# Case Study: Recognition of a Flavodoxin-like Protein by a Helical Minibinder

The target is a flavodoxin-like protein from Thermotogaceae; the sequence shown may be one domain of it.

Target sequence: MKVLVAYDTYTGTTEKCAKILAEKFKEARIINLAKGYGVVLNEYDCVVVGSYVHAGKISKRVKKFCEKNIENLRGKKIGIFLCMLGEEKDFEEYVSRNFSSQFLDLVKAKDYFGGELNYERMNFVFRFILKLIVKNTKPKLGVREEKIENFAKQLMD

Starting binder sequence: DDDDDDDDLEATFEAYYIAADAFEEEYGEYDDDEVDEEIFEEIIEFFPEYLADEKTVDYLIEEKGYSEETVEKIIEAAEDGDMAEIIFKYLQ

Here is the predicted structure of the unmutated complex.
């Protein structure tokens, strides 16, 4: 099974997840949609799209990729993953908001792989404020590798 | 209407990051564990003043393309102390 993992990343978490996921397959290629390389989708049996989430919105590049390629994606195994801080209820909402029902009908596997706060890339004001909020709300942070493993297994079935 | 709330959230987050960078440029960079009560109070006072300044408002409208209504909401949120909630909500 030839797998393409197409992603867009903001602070690097989605890229990290894409790399971990690709290692689960015998033959996989990763593309960063921000770099705009042409890809021949006909070579791939499985296509996975991965995105960050901001304000309930996925990457515009990921959304555009799905819309432009929907006909070429028919008959392939399709996966979606999101890198986000929320939980299952939030994930279900974001998927329904950001992907057409036409595209979602093609999807074999969808899940969220967790999120990170990359403090080193933030202005100190933002770091201070976010650390206060995290102390009070205690969100689940970090990449959820078990979810990545289960997602890969669903695609290999 | 729901889409407008998400767009306002994105605009507010961007404006706050601009204000945070402006604060750092004027007052210097601090480690977050070096932020004492005096520095925190200066941040709280700086943001609404900076965002309401005519040059900042013009920049947000002319260069970033935000509406006057959106800019008013950004300033009001900063004056109300909603900054922390907005930043976290955007990153979810």
């Amino acid at each position: 099974m030839k797998v393409l993992v197409a992603y867009d990343t903001y602070t690097g978490t989605t890229e990290k997840c894409a790399k971990i996921l690709a290692e689960k397959f015998k033959e996989a290629r990763i593309i960063n949609l921000a770099k705009g390389y042409g890809v021949v989708l006909n070579e791939y049996d499985c296509v996975v799209v991965g995105s960050y989430v901001h304000a309930g919105k996925i990457s515009k590049r990921v959304k555009k990729f799905c819309e432009k390629n929907i006909e070429n994606l028919r008959g392939k195994k399709i996966g979606i993953f999101l890198c986000m801080l929320g939980e299952e209820k939030d994930f279900e909402e974001y998927v329904s908001r950001n992907f057409s029902s036409q595209f979602l009908d093609l999807v074999k596997a969808k899940d969220y792989f967790g999120g990170e706060l990359n403090y080193e890339r933030m202005n100190f004001v933002f770091r201070f404020i976010l650390k206060l909020i995290v102390k009070n709300t205690k969100p689940k942070l970090g990449v959820r590798e078990e979810k990545i493993e289960n997602f890969a297994k669903q695609l290999m079935d | 209407d729901d889409d407008d709330d998400d767009d306002d959230l994105e605009a507010t987050f961007e404006a706050y990051y601009i204000a945070a960078d402006a604060f750092e440029e004027e007052y210097g960079e601090y480690d977050d564990d070096e932020v004492d009560e005096e520095i925190f109070e200066e941040i709280i006072e700086f943001f609404p003043e900076y965002l309401a300044d005519e040059k900042t408002v013009d920049y947000l409208i002319e260069e970033k393309g935000y509406s006057e209504e959106t800019v008013e909401k950004i300033i009001e949120a900063a004056e109300d102390g909603d900054m922390a909630e907005i930043i976290f909500k955007y990153l979810q």

The structures and the binding effects described here are all computed predictions; none has been measured.

## 1. E24V

The first design replaces Glu24, in the binder's helix 1, with valine, and it is predicted to weaken binding relative to the starting design, which remains the template. Glu24 hydrogen-bonds to the target's Asn123 and packs against its Phe124. Val24 still packs against both residues, but its hydrocarbon side chain cannot hydrogen-bond, which probably contributes to the loss. The neighbouring Tyr17 and Ala20 of the binder also lose their hydrogen bonds to Asn123. Binder Glu29 gains contacts with the target's Phe124 and Arg127, and these do not appear to compensate.

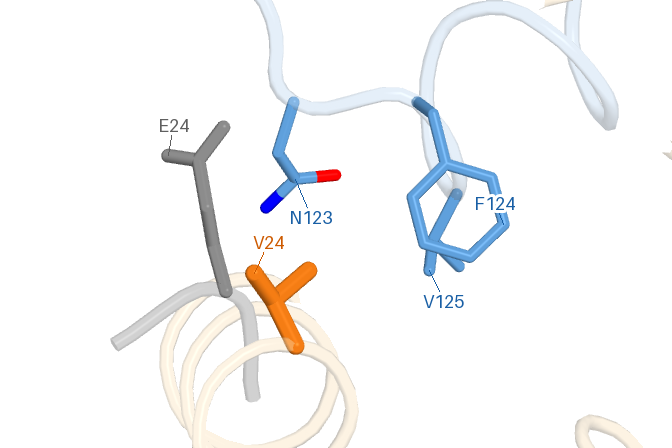
Close-up of E24V with the target's Asn123, Phe124 and Val125; the old side chain is gray, the new one orange and the target's residues blue. Dashes in these pictures mark polar contacts in a single prediction; the description keeps to bonds found in a majority of the models.

## 2. F47Y

In helix 2 of the binder, Phe47 becomes tyrosine. Predicted binding is stronger than the template's, so F47Y is carried forward. Phe47 packs on the target's Val125, whereas Tyr47 touches Val125 and Phe126 only lightly. Elsewhere, binder Glu29 now packs on the target's Phe124, and Gln92, at the binder's C-terminus, forms backbone-to-backbone hydrogen bonds with the target's Ala55 and Gly56. Tyrosine keeps the aromatic ring and adds a polar hydroxyl, which may suit a position at the edge of the contact, though the link to the distant gains is unclear.

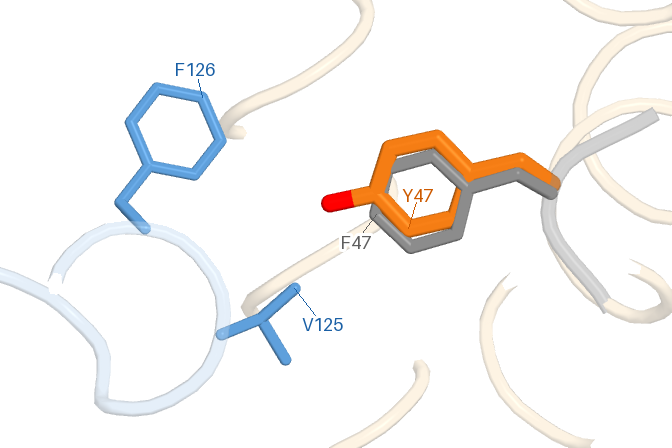
Close-up of F47Y with the target's Val125 and Phe126.

## 3. L9I

This substitution exchanges Leu9, in helix 1 of the binder, for isoleucine. The design is far inferior to the template by the score, and the template stands. Leu9 packs on the target's Ala55; Ile9 keeps no steady contact with the target. The two side chains are equally hydrophobic and similar in size, so the difference probably lies in their shape, isoleucine being branched closer to the backbone. The backbone hydrogen bond between binder Gln92 and the target's Gly56 is also lost, while binder Ile43 gains packing on the target's Phe124.

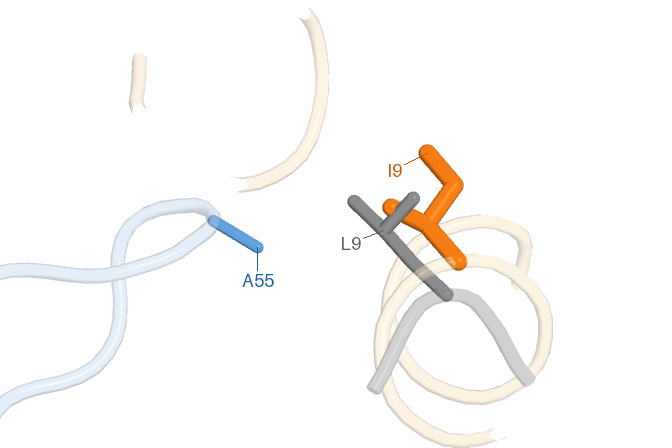
Close-up of L9I with the target's Ala55.

## 4. D6A

Asp6, near the start of the binder's helix 1, is changed to alanine, and the design is predicted to improve binding. D6A joins F47Y in the template. Asp6 packs on the target's Lys57 and forms a salt bridge with its Arg97. Ala6 retains the packing on Lys57 but gives up the salt bridge, so the contacts alone do not explain the gain. One possibility is that removing a negative charge from a very acidic stretch of the binder eases repulsion within it.

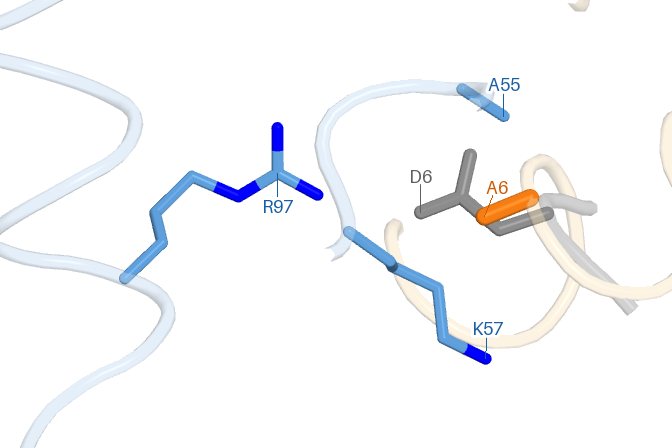
Close-up of D6A with the target's Ala55, Lys57 and Arg97.

## 5. I43K

Here Ile43, in the binder's helix 2, gives way to lysine. Predicted binding is much weaker, and the template does not change. Ile43 packs on the target's Val125, but Lys43 has no steady contact with the target. A charged side chain is probably a poor match for this hydrophobic surface. The effects extend to helix 1, where binder Tyr17 loses its packing on the target's Asn123 and its hydrogen bond to that residue's backbone, and Ala20 loses its own bond to Asn123. Binder Glu24 gains packing on Asn123.

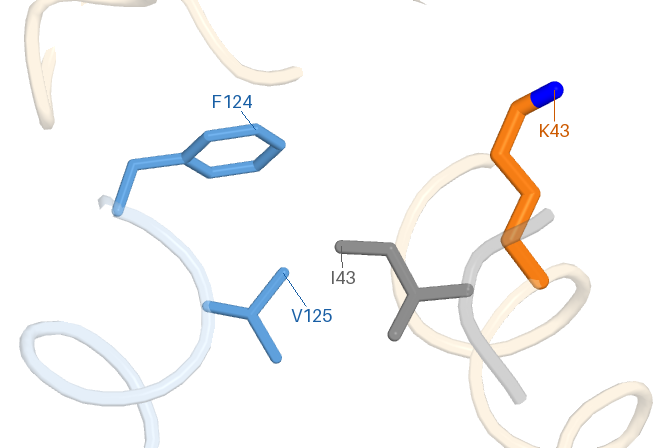
Close-up of I43K with the target's Phe124 and Val125.

## 6. A20G

Ala20, in the middle of the binder's helix 1, is replaced by glycine. The design is superior to the template by the score and becomes the new template, now carrying F47Y + D6A + A20G. Ala20 packs on the target's Asn123, Val125 and Phe126, and its backbone hydrogen-bonds to Asn123. Gly20 only grazes Asn123 and Val125, but its neighbours make new contacts: the backbone of binder Tyr17 now bonds to Asn123, Phe23 packs on Val125, and the side chain of Glu24 bonds to the backbone of Phe124 instead of to Asn123. Binder Glu29 loses its packing on Phe124. Glycine's small size may let the helix settle differently against the target.

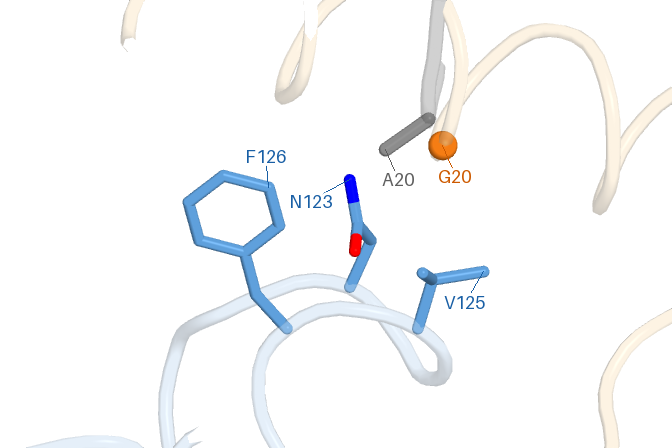
Close-up of A20G with the target's Asn123, Val125 and Phe126.

## 7. A84I

In helix 5 of the binder, isoleucine takes the place of Ala84. Predicted binding is essentially unchanged, and the template is kept. Both side chains pack on the target's Ile133, so the larger one seems to add little here. Binder Ile39 loses its packing on the target's Phe124, with no evident cost to the score.

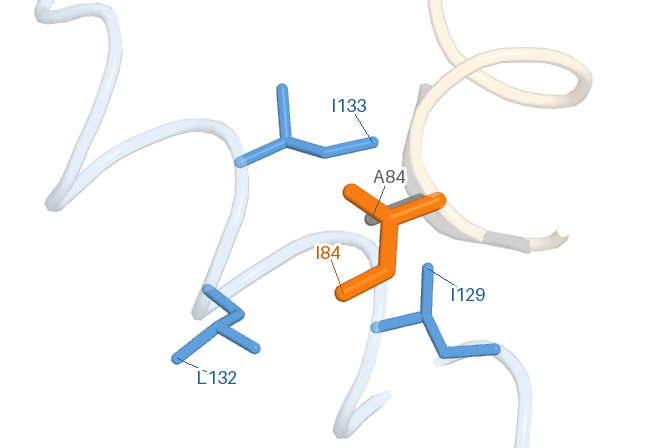
Close-up of A84I with the target's Ile129, Leu132 and Ile133.

## 8. F23E

Phe23, in helix 1 of the binder, is changed to glutamate, and the design is predicted to weaken binding severely. The template is retained. Phe23 packs on the target's Phe124 and Val125. With Glu23, the prediction does not settle on a reliable arrangement of the complex, so no new contacts can be read from it. Putting a negative charge where an aromatic ring met hydrophobic residues is a likely cause.

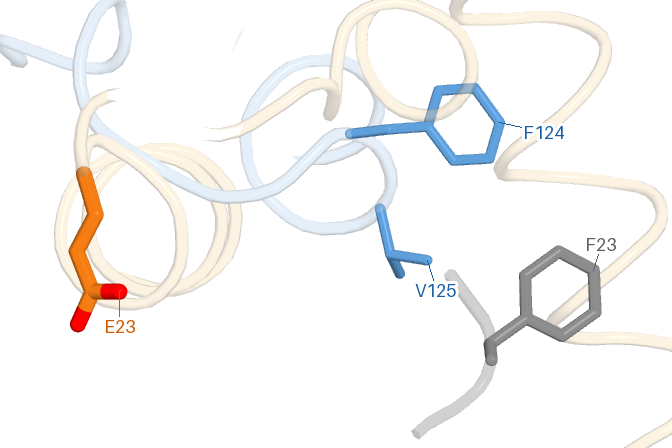
Close-up of F23E, with the variant laid onto the earlier design's pose, and the target's Phe124 and Val125.

## 9. F13I

This design converts Phe13, also in the binder's helix 1, to isoleucine. It is far inferior by the score and leaves the template as it was. Phe13 packs on the target's Phe126, while Ile13 makes only slight contact with it. Isoleucine is hydrophobic but smaller and not aromatic, which probably makes it a weaker partner for a phenylalanine. Binder Tyr17 also loses its packing on the target's Asn123 and its side-chain bond to that residue's backbone, and binder Phe23 no longer packs on Val125.

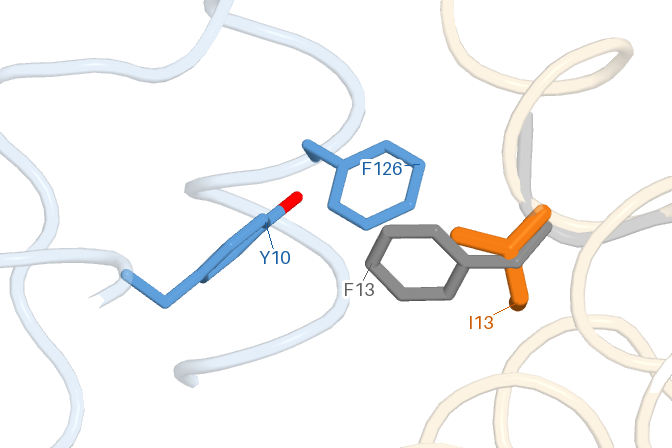
Close-up of F13I with the target's Tyr10 and Phe126.

## 10. I87M

Ile87, in the binder's helix 5, becomes methionine. The substitution is predicted to impair binding, and the template holds. Met87 packs on the same target residues as Ile87: Phe126, Ile129 and Leu130. The only listed loss is the packing of binder Ile39 on the target's Phe124, which also disappears in A84I without penalty. The contacts therefore do not explain the result; methionine's greater flexibility may play a part.

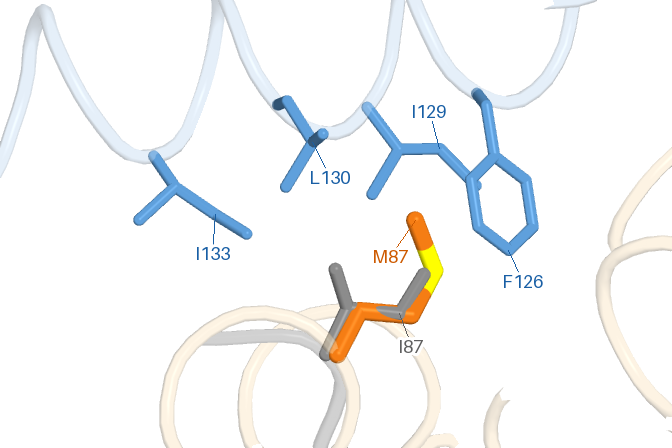
Close-up of I87M with the target's Phe126, Ile129, Leu130 and Ile133.

## 11. K89F

Lys89, near the end of the binder's helix 5, is exchanged for phenylalanine. Predicted binding falls sharply, and the design is not carried forward. Both side chains make only marginal contact with the target's Ala55, so the added ring finds no real partner. Meanwhile, binder Gln92 loses its backbone hydrogen bonds with the target's Ala55 and Gly56, and Ala84 loses its packing on Ile133. Gains by binder Tyr17, which bonds to the backbone of Arg121, and by Phe88, which packs on Leu130, do not offset this. A bulky hydrophobic group probably disturbs the end of the helix.

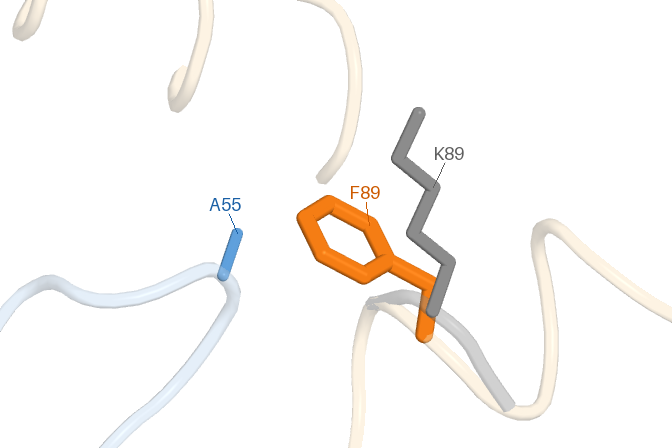
Close-up of K89F with the target's Ala55.

## 12. Y90T

Threonine replaces Tyr90 in helix 5 of the binder. This design is inferior to the template by the score, so Tyr90 stays. Tyr90 hydrogen-bonds to the target's His54, packs on His54 and Ala55, and pairs backbone to backbone with Ala55. Thr90 keeps only the backbone pairing, probably because it is small and lacks a ring. Binder Glu10 takes up contact with His54, and Ala6 with Ala55, but binder Phe23, Ile39 and Tyr47 lose packing on the target's Phe124 or Val125.

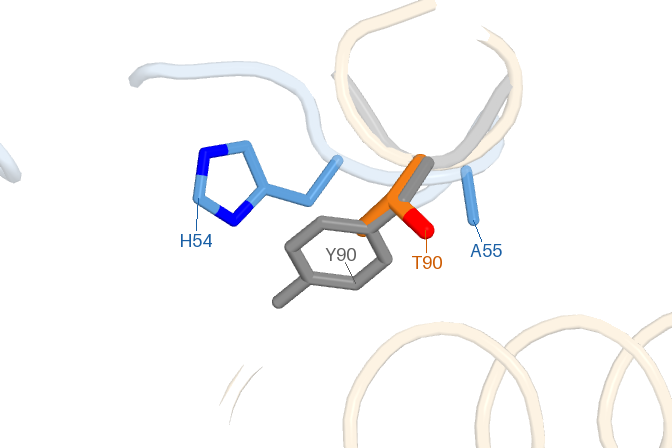
Close-up of Y90T with the target's His54 and Ala55.

## 13. F23S

Position 23 in the binder's helix 1 is tested again, this time with serine for phenylalanine. The design is predicted to bind much more weakly, and the template persists. As with F23E, the model offers no dependable placement, so the contacts that replace Phe23's packing on the target's Phe124 and Val125 are unknown. Serine is uncharged, so charge alone cannot account for both results; the shared loss of a large aromatic side chain is the likelier reason.

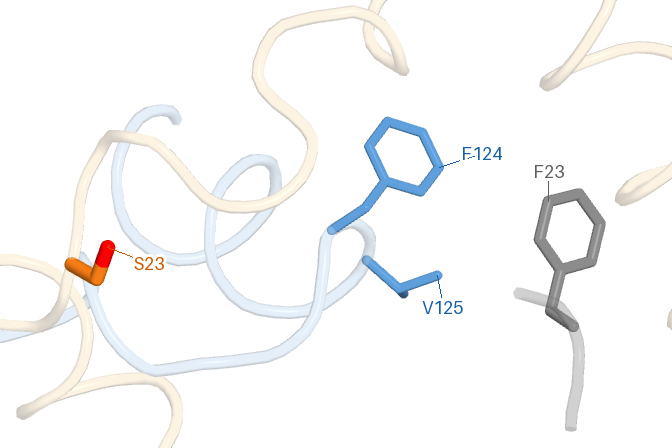
Close-up of F23S, with the variant laid onto the earlier design's pose, and the target's Phe124 and Val125.

## 14. Y17H

Tyr17, in the binder's helix 1, is changed to histidine. Predicted binding is weaker, and the template remains in place. His17 preserves the packing on the target's Met122, Asn123 and Phe126 as well as the hydrogen bonds with Asn123, and even adds one. The listed losses lie elsewhere: binder Phe23 releases Val125, and Ile39 releases Phe124. Histidine's smaller, more polar ring may fill this place less well, but the direct contacts do not show why.

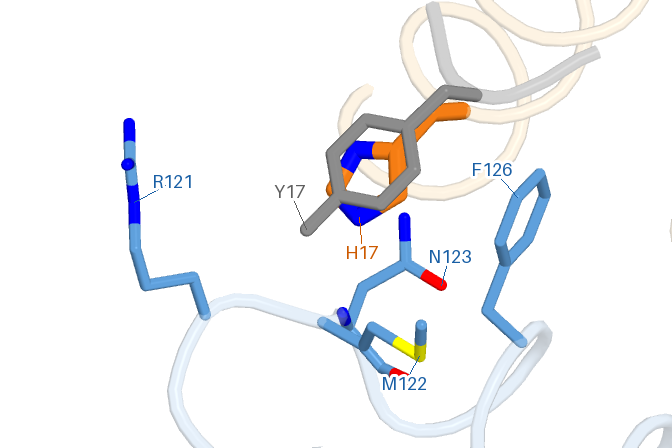
Close-up of Y17H with the target's Arg121, Met122, Asn123 and Phe126.

## 15. E24N

The binder's Glu24 is now replaced by asparagine. The design is predicted to bind less well than the template, which is left unaltered. In the template, the side chain of Glu24 hydrogen-bonds to the backbone of the target's Phe124. Asn24 makes only glancing contact with Asn123, Phe124 and Val125. Asparagine can hydrogen-bond, but its shorter side chain probably does not reach as well.

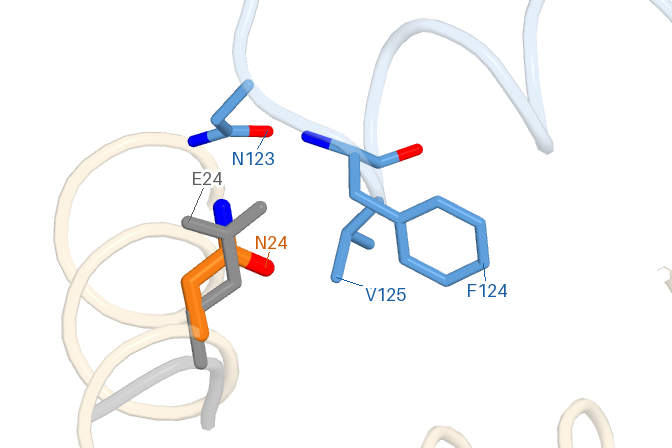
Close-up of E24N with the target's Asn123, Phe124 and Val125.

## 16. Y17T

Threonine is placed at position 17 of the binder in place of tyrosine. The design is far inferior by the score, and the template is unchanged. Thr17 keeps its backbone hydrogen bond to the target's Asn123 and some packing on Phe126, but loses the packing on Met122 and Asn123 and the side-chain bond to Asn123's backbone. The loss of the large aromatic ring is the probable cause. Binder Phe23 and Ile39 lose the same contacts as in Y17H, while Glu29 gains packing on the target's Phe124.

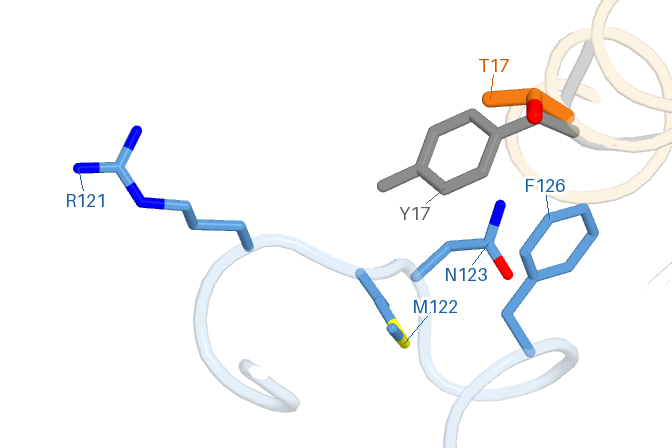
Close-up of Y17T with the target's Arg121, Met122, Asn123 and Phe126.

## The best design

The best design carries F47Y + D6A + A20G, and its predicted binding is much stronger than that of the starting design.

Final binder sequence: DDDDDADDLEATFEAYYIAGDAFEEEYGEYDDDEVDEEIFEEIIEFYPEYLADEKTVDYLIEEKGYSEETVEKIIEAAEDGDMAEIIFKYLQ

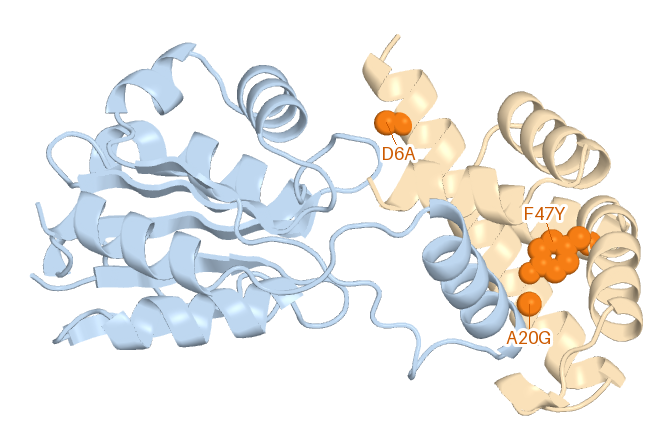
The whole final complex, with the target in pale blue, the binder in pale orange and the side chains that differ from the start as orange spheres.

## What this target wants from a binder

The predictions favor a binder whose helix 1 presents large aromatic side chains to the target's Asn123–Phe126 segment. Phe13 and Phe23 carry much of this contact: isoleucine at 13, and glutamate or serine at 23, all score far worse. Tyr17 belongs with them, since histidine costs less there than threonine. Position 24 favors glutamate, whose side chain can hydrogen-bond to this segment; neither valine nor asparagine replaces it. At position 20, glycine is preferred to alanine.

Around this core, shape and polarity matter. Leucine is strongly favored over isoleucine at position 9, beside the target's Ala55. Position 43, facing Val125, needs a hydrophobic side chain and not lysine, whereas nearby position 47 prefers tyrosine to phenylalanine.

In helix 5, Ile87 is favored over methionine, and Tyr90 over threonine for its contacts with His54 and Ala55. Position 84 tolerates either alanine or isoleucine. Phenylalanine at position 89 is best avoided, as it gains no real contact of its own.

Charge deserves caution. Alanine at position 6 is preferred even though it gives up a salt bridge with the target's Arg97, so a visible ion pair does not guarantee a better score. Nor do preserved contacts, as I87M and Y17H show.